Substitutions in a nanobody modelled against a bacterial PIN domain

The starting design was a nanobody of 115 residues that sat against its target, a bacterial PIN domain-containing protein, using all three CDR loops and part of its framework. All structures and effects described here came from computation, and none were measured in an experiment.

Target sequence: MTAGSFLADTQIILWSIKDDPRLSEEHRAVLASDATVYASAASVWEIAIKRSIGKLDVPDDLPALLPRMQFQPLTITFQHAHVVGRLPRHHGDPFDRLLIAQAQVENLTILTADKQFALYDVALA

Starting nanobody sequence: QVQLQESGGGLVQPGGSLRLSCAASGSIYQILIVGWYRQPPGKQREWVATIVLDIFTDYADSVKGRFAISRDNAKNTVYLQMNDLKPEDTAVYYCNAYEDGETSWGQGTQVTVSS

Co-folded model of the target and the binder:
Amino acid sequence: MTAGSFLADTQIILWSIKDDPRLSEEHRAVLASDATVYASAASVWEIAIKRSIGKLDVPDDLPALLPRMQFQPLTITFQHAHVVGRLPRHHGDPFDRLLIAQAQVENLTILTADKQFALYDVALA
Amino acid sequence: QVQLQESGGGLVQPGGSLRLSCAASGSIYQILIVGWYRQPPGKQREWVATIVLDIFTDYADSVKGRFAISRDNAKNTVYLQMNDLKPEDTAVYYCNAYEDGETSWGQGTQVTVSS
């Protein structure tokens, strides 16, 4: 049994920042554990877009905040970007599809409440 | 919670065109990502197109070049322009949005392509 290495989807990150009651007890347990939980640059990009159009009220210093919340930064590589094009076309959300590609390449389990991730060949929690 | 309502379906001959609308309500913010899906008779629902804001669009291979997704932010409405329609495009068309950990679906609008 490996200690998990996880990739949080964007919504899990947002709920963590706000201590939102919609964050499940199972996800809270992972986030509170000694498991490694990555936050992708793809999620930071998605959040930045939502903030720029007035959709989110999140702290301006997100790149500094996330490591303080014990998220490990995950950069986007050429391999991550290349793999996106090979994914089956189950939906068109480009941020989700990039997270899935990163999880496949880096062998990570995605923390998510979004059922659309289950359509892909990726471990979920 | 976002509420979605599709409209614009109907009966059309092959080669014809229709424009579907997906009107959003119940949110004071613009929805970032909206998808169109369709369910052909006797088959599972399949992805058709996605729009991110009004700047990024993506399409299923079967509709690329024939369908165009767009949005009108003032009306909080997303459109699917369907051109050169074929009998295999016959389906109930749904829009969805993912907001705050929930996927919202509309009720669907029937598109029938038949001679």
């Amino acid at each position: 049994m490996t200690a998990g290495s996880f990739l949080a989807d964007t919504q899990i990150i947002l709920w963590s920042i706000k201590d939102d009651p919609r964050l499940s007890e199972e996800h809270r347990a992972v986030l509170a554990s000694d498991a490694t939980v990555y936050a992708s640059a793809a999620s930071v990009w998605e959040i930045a877009i939502k903030r720029s159009i007035g959709k989110l009220d999140v702290p301006d210093d997100l790149p500094a905040l996330l490591p303080r919340m014990q998220f490990q930064p995950l950069t986007i590589t050429f391999q991550h970007a290349h793999v996106v094009g090979r994914l089956p076309r189950h939906h068109g959300d480009p941020f989700d599809r990039l997270l899935i590609a990163q999880a496949q390449v880096e062998n990570l389990t995605i923390l998510t409440a979004d059922k659309q991730f289950a359509l892909y060949d990726v471990a979920l929690a | 919670q976002v509420q979605l309502q599709e409209s614009g379906g109907g009966l059309v001959q092959p080669g014809g065109s229709l424009r579907l609308s997906c009107a959003a309500s119940g949110s004071i913010y613009q929805i970032l990502i909206v998808g169109w899906y369709r369910q052909p008779p006797g088959k599972q629902r399949e992805w058709v197109a996605t729009i991110v804001l009004d700047i990024f669009t993506d399409y299923a291979d079967s509709v690329k070049g024939r369908f165009a997704i767009s949005r009108d932010n003032a009306k909080n409405t997303v459109y699917l322009q369907m051109n050169d329609l074929k009998p295999e495009d016959t389906a109930v068309y749904y829009c969805n949005a993912y907001e705050d950990g929930e996927t919202s679906w509309g009720q669907g609008t029937q598109v029938t392509v038949s001679s």

Residues are numbered sequentially along each chain, without an antibody numbering scheme. CDR1 lay along the target's K50, G54 and K55 and reached its D93 and F95, while CDR2 touched the target's I53, P94, G92 and R89. The framework residue W47 rested on the target loop from R89 to G92, and CDR3 met the target's Q11, R22, K55 and D114. Each trial altered the working design, meaning the best one so far.

Trial 1 made the substitutions Y29->F/E99->D/D100->G/T103->N. In CDR1, Y29 had rested on the target's G54. In CDR3, E99 had formed a salt bridge with the target's K55, D100 had made a backbone hydrogen bond to its R22, and T103 had grazed its D114. The modelled interaction got weaker, and the starting design was kept. The variant had no reliable placement on the target, so its contacts could not be read, and no single substitution could be blamed.

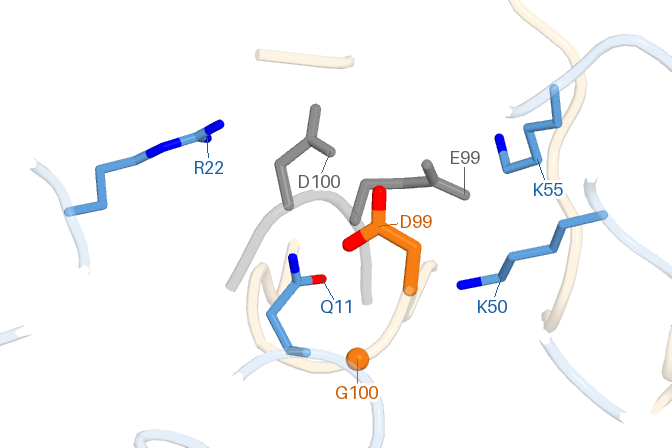
D100->G and E99->D near the target's Q11, R22, K50 and K55, with the variant laid onto the earlier pose, old side chains in gray, new ones in orange and target residues in blue. Throughout, dashed lines are the polar contacts of just the one model drawn; the text follows the consensus of the predictions, so the two can differ.

Trial 2 was L32->A, at a CDR1 leucine that lay against the target's K50. This weakened the modelled interaction and was dropped. No dependable pose emerged, but alanine plausibly was too short to cover the hydrocarbon stem of the lysine.

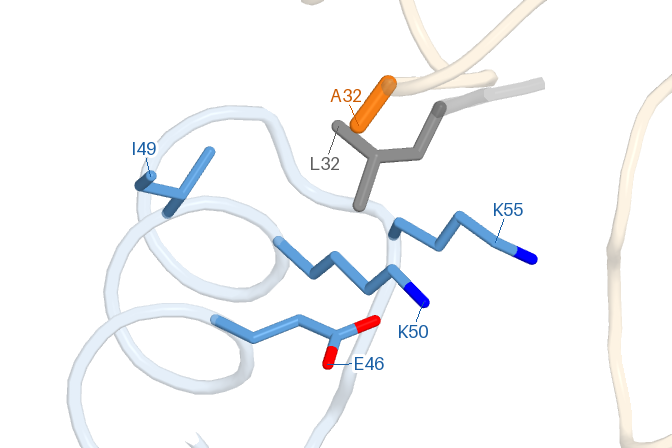
L32->A with the target's E46, I49, K50 and K55.

In trial 3, Q30->G removed the side chain of a CDR1 residue whose backbone hydrogen-bonded to the target's K55. The modelled interaction stayed about the same, and Q30 was retained. Glycine only brushed K55, which suggested that neither the glutamine side chain nor that bond had contributed much.

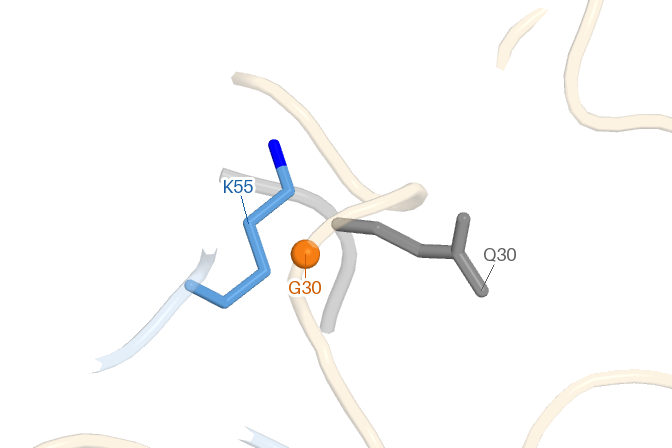
Q30->G beside the target's K55.

Trial 4 combined Q30->R/I33->T/F56->Y/Y98->K across the three loops. Q30 had its backbone bond to the target's K55, and the others had lain against the target, I33 on D93 and F95, F56 on P94 and Y98 on D114. The result was a weaker modelled interaction, and the set was discarded. Without a trustworthy pose, the contacts offered no explanation.

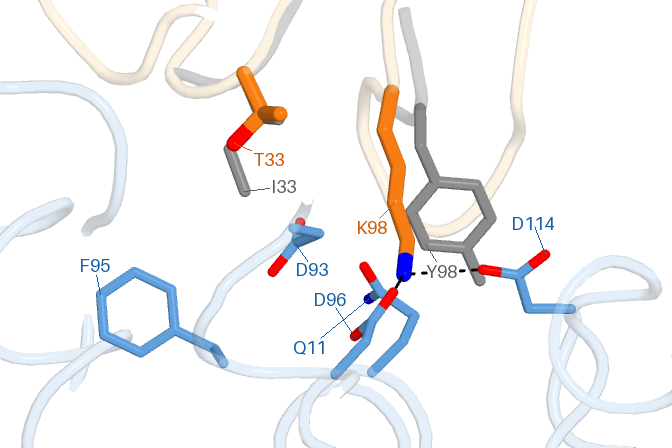
Y98->K and I33->T with the target's Q11, D93, F95, D96 and D114.

Trial 5, Y98->L, changed only the CDR3 tyrosine resting on the target's D114. The modelled interaction weakened, so tyrosine stayed. The pose was again uncertain, though a purely nonpolar side chain may have been a poor neighbour for an aspartate.

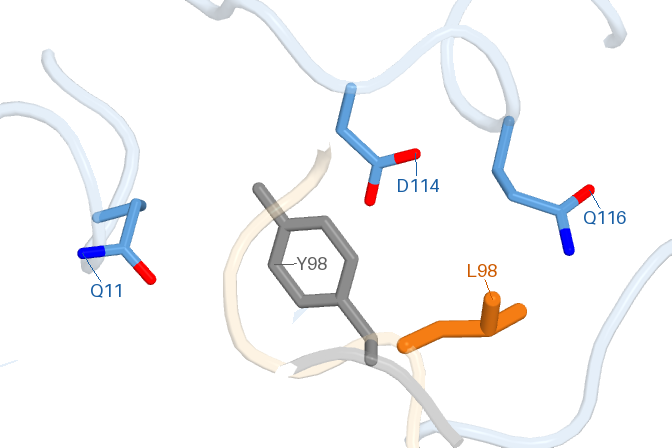
Y98->L with the target's Q11, D114 and Q116.

Trial 6 introduced L32->F, where the leucine had touched only the target's K50. The modelled interaction became much stronger, and this variant became the working design. Phenylalanine contacted the target's E46, I49, K50, K55 and F95. Its broad ring probably filled a surface of hydrophobic side chains and lysine stems that leucine had only partly covered. Charged residues can offer useful nonpolar surface below their tips.

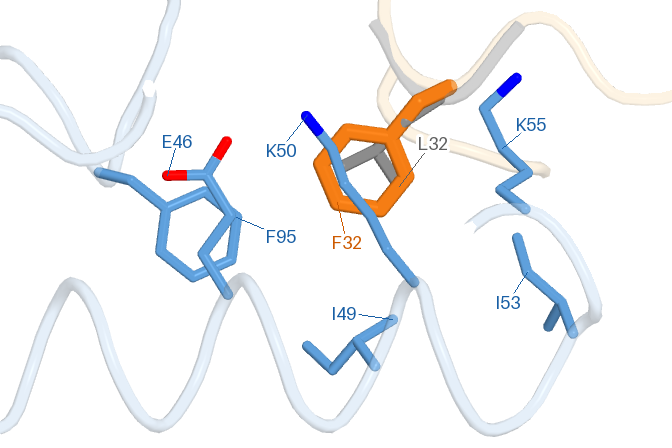
L32->F among the target's E46, I49, K50, I53, K55 and F95.

Trial 7 made the substitution L53->F in CDR2, where the binder's leucine lay on the target's I53. The modelled interaction strengthened, and F53 was carried forward. The new ring touched the same isoleucine, and the binder's F32 now reached it too. The two rings likely buried this helix residue more fully between them.

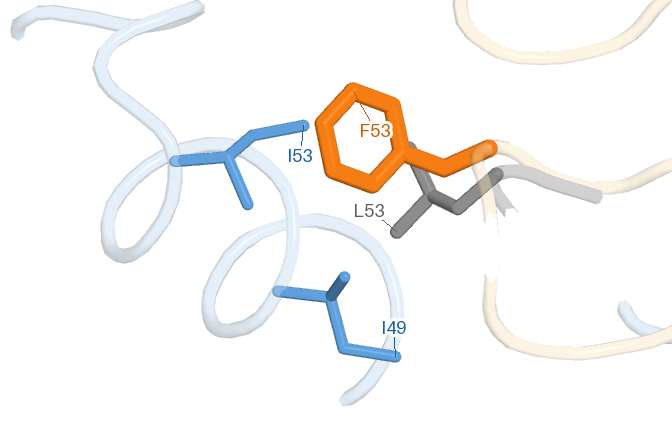
The binder's L53->F near the target's I49 and I53.

Trial 8 brought together Q30->S/Y98->K/E99->D/T103->H. Q30 and E99 had held the target's K55 by a backbone hydrogen bond and a salt bridge respectively, while Y98 had rested on its D114 and T103 had skimmed it. The modelled interaction got stronger, and all four entered the working design. K98 formed salt bridges with the target's D93, D96 and D114, and H103 hydrogen-bonded to D114 and lay against it and Q116. D99 kept the bridge to K55, which S30 hardly touched. Elsewhere, the binder's Y29 gained hydrogen bonds to the backbone of the target's I53 and to K55, while D100 lost its backbone bond to R22.

A positive charge among aspartates was an appealing explanation, but the credit belonged to the set. Y98->K and E99->D had each appeared in an earlier set that weakened the modelled interaction, a reminder that a group's result says little about any one member.

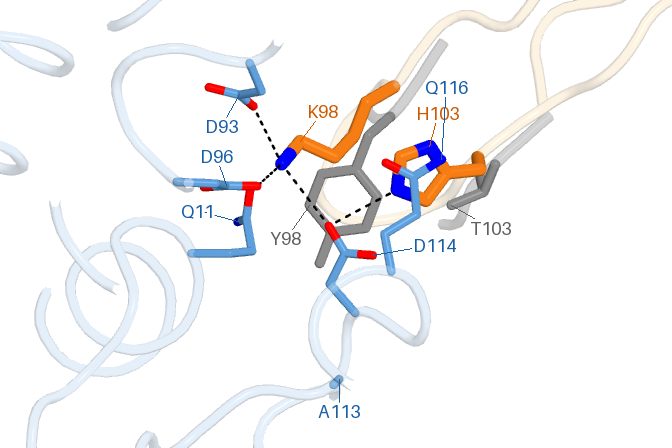
Y98->K and T103->H with the target's Q11, D93, D96, A113, D114 and Q116.

Trial 9, F32->N, replaced the ring that now lay against the target's I49, K50, I53 and K55. A much weaker modelled interaction followed, and F32 stayed. Asparagine touched only K55, and the binder lost both the D99 salt bridge and the bond from Y29 to the target's I53 backbone. The binder's F53 picked up the target's I49, K50 and F95, but this evidently did not make up for a small polar residue on a largely nonpolar patch.

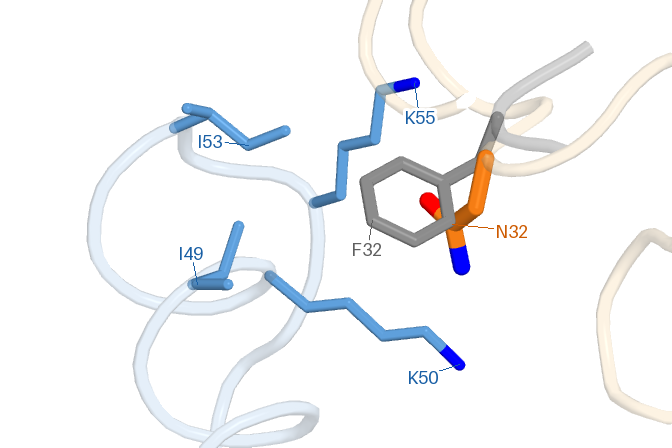
F32->N with the target's I49, K50, I53 and K55.

In trial 10, F53->M altered the CDR2 residue covering the target's I53. The modelled interaction weakened, and the substitution was not kept. Methionine still touched I53, but the binder's Y29 lost its bond to that residue's backbone and its contact with G54. A flexible chain may have supported this edge of the interface less well than a rigid ring.

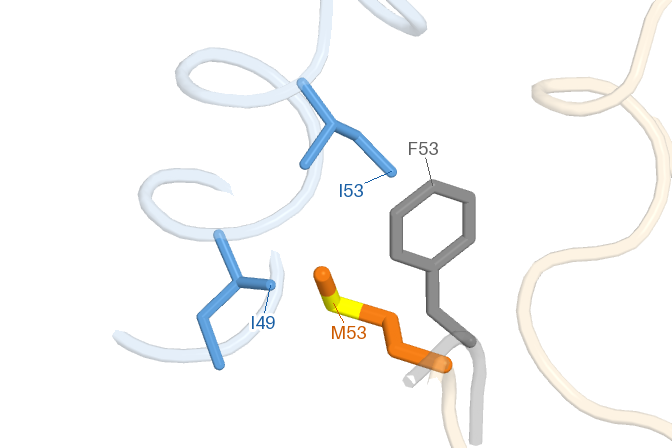
The binder's F53->M near the target's I49 and I53.

Trial 11 tested Y29->P/F32->Y/F53->L/G101->A. Y29 had packed and hydrogen-bonded along the target's I53 to K55, F32 had covered its I49, K50, I53 and K55, and F53 had lain on its I53. In CDR3, G101 had made a backbone hydrogen bond to the target's Q11. The modelled interaction got far weaker, and none were adopted. P29 merely grazed K55, while Y32 hydrogen-bonded to the target's E46 and kept only K50 and I53 of the earlier partners. The binder's L53 still touched I53, and A101 pressed on the target's Q11 and W15 without the bond. The loss could not be apportioned, although the return to L53 undid an earlier gain.

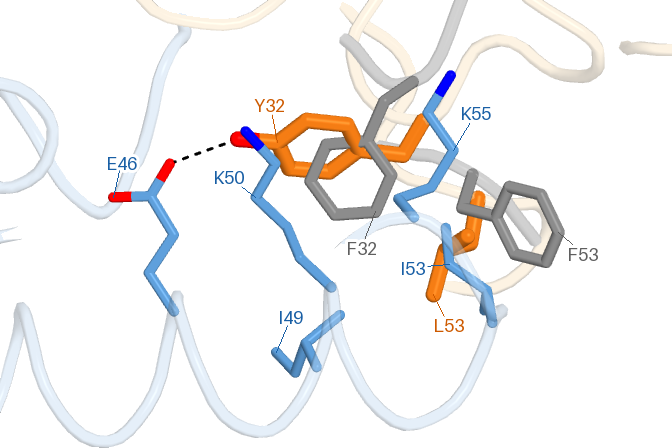
F32->Y and F53->L with the target's E46, I49, K50, I53 and K55.

Trial 12 was S30->N, at a serine that scarcely met the target's K55. The modelled interaction came out weaker, so serine remained. Asparagine was just as marginal a contact, and the binder's Y29 no longer rested on the target's G54. The loop may have shifted, but the contacts did not clearly explain the result.

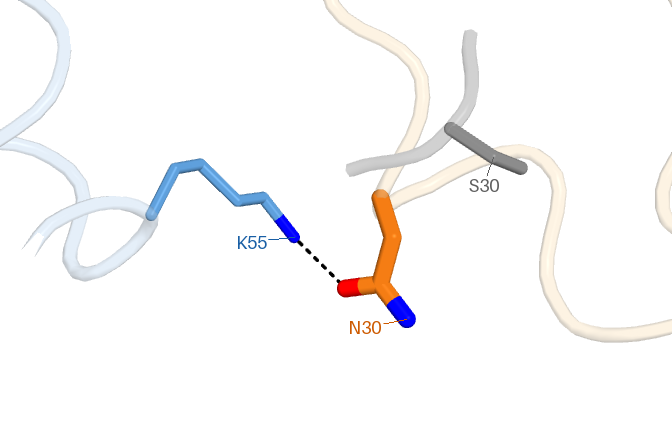
S30->N beside the target's K55.

Trial 13 made Y29->I/F32->Y/I33->S/F56->I. Y29 and F32 had together covered the target's I49, K50 and I53 to K55, while I33 had rested on its D93 and F56 on its P94. The modelled interaction became much weaker, and the working design was unchanged. Neither I29 nor Y32 held a stable contact, S33 only brushed D93, and I56 stayed on P94. The binder's I31 now met the target's K55, and its F53 reached I49 and K50. CDR1 seemed to have lost much of its hold, though no one substitution could be singled out.

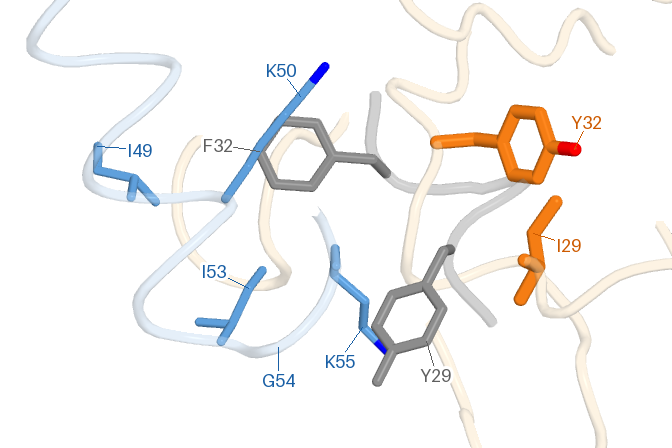
F32->Y and Y29->I with the target's I49, K50, I53, G54 and K55.

Trial 14, Y29->E, exchanged the tyrosine that packed and hydrogen-bonded along the target's I53, G54 and K55. The modelled interaction was essentially unchanged, and Y29 was retained. Glutamate made no lasting contact with the target, so the tyrosine's many contacts apparently counted for little. This also cast doubt on their loss as the cause of earlier weakening.

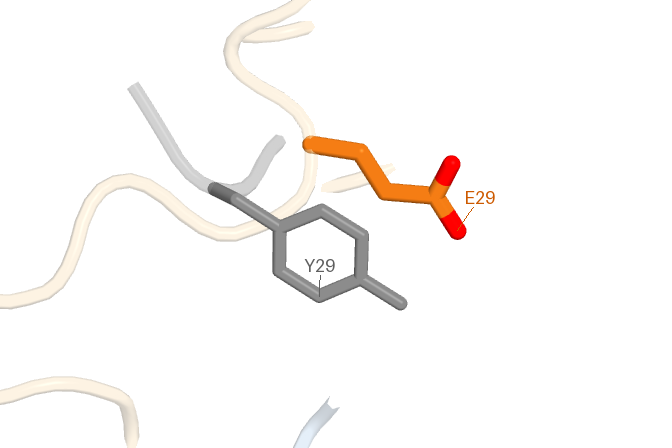
Y29->E, with the old binder laid onto the new pose and no target residue near enough to be drawn.

In trial 15, F32->L restored the original residue in place of the ring touching the target's I49, K50, I53 and K55. The modelled interaction got weaker, and F32 was kept. Leucine reached only K50, and the binder's Y29 left the target's G54. Hydrophobicity alone seemed insufficient without the ring's breadth.

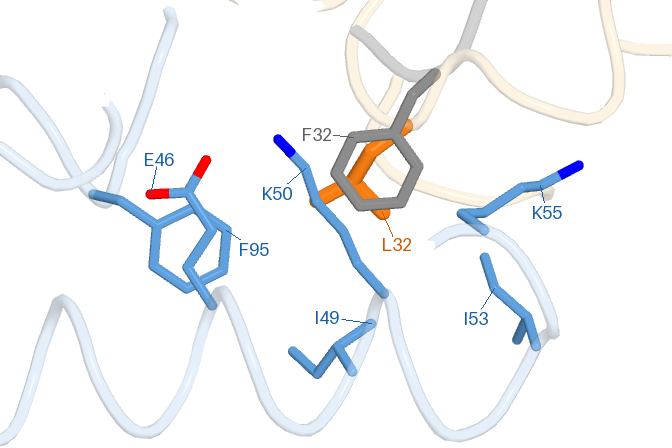
F32->L among the target's E46, I49, K50, I53, K55 and F95.

Trial 16 put F53->V into CDR2, opposite the target's I53. It weakened the modelled interaction and was set aside. Valine maintained that contact and the binder's F32 gained the target's E46, while Y29 lost its bond to the I53 backbone. Like leucine and methionine, valine probably covered the isoleucine less well than phenylalanine did.

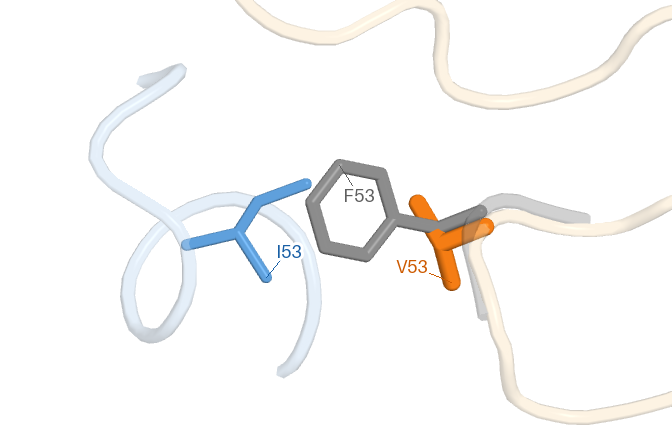
The binder's F53->V beside the target's I53.

Trial 17, G101->T, added a side chain to the CDR3 glycine whose backbone bonded to the target's Q11. The modelled interaction weakened, and glycine stayed. Threonine lay against the target's W15, but the Q11 bond was gone, as was the bond from the binder's Y29 to the target's I53. Alanine had also lacked the Q11 bond in trial 11, suggesting that a side chain here hindered the backbone's approach.

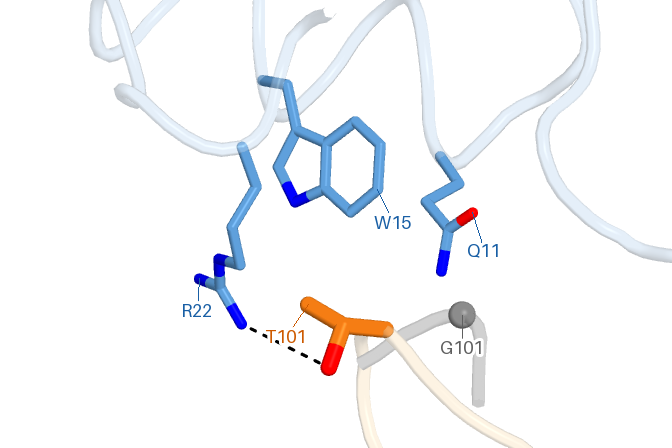
G101->T with the target's Q11, W15 and R22.

The best design overall was the one from trial 8, carrying Q30->S/L32->F/L53->F/Y98->K/E99->D/T103->H. Its modelled interaction was much stronger than that of the starting design, and its interface was predicted with confidence.

Final nanobody sequence: QVQLQESGGGLVQPGGSLRLSCAASGSIYSIFIVGWYRQPPGKQREWVATIVFDIFTDYADSVKGRFAISRDNAKNTVYLQMNDLKPEDTAVYYCNAKDDGEHSWGQGTQVTVSS

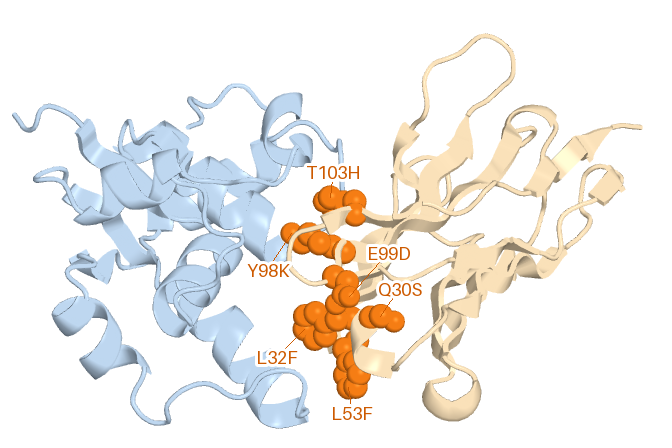
The whole final complex, with the target in pale blue, the binder in pale orange and the side chains that differ from the start as orange spheres.

The predictions favored, above all, phenylalanine at binder positions 32 and 53, covering the target's I49, I53 and the stems of K50 and K55. Smaller or non-aromatic residues did worse at both, and tyrosine at 32 appeared only in sets that fared badly. In CDR3 the predictions favored, as part of one set, K98 among the target's aspartates, H103 beside its D114 and D99 facing its K55. Glycine was preferred at 101, where the backbone met the target's Q11.

The final model also had the binder's W47 and T50 on the target's R89 to G92 loop, V52 and F56 on its P94, I33 on its D93 and I55 on its I49, with D58 and D100 forming salt bridges to its R89 and R22. None of these binder positions was tested alone. Positions 29 and 30 looked less demanding, although asparagine at 30 was unfavorable. The changes the predictions argued against most directly were giving up either ring at 32 or 53, placing leucine at 98 and crowding position 101 with threonine.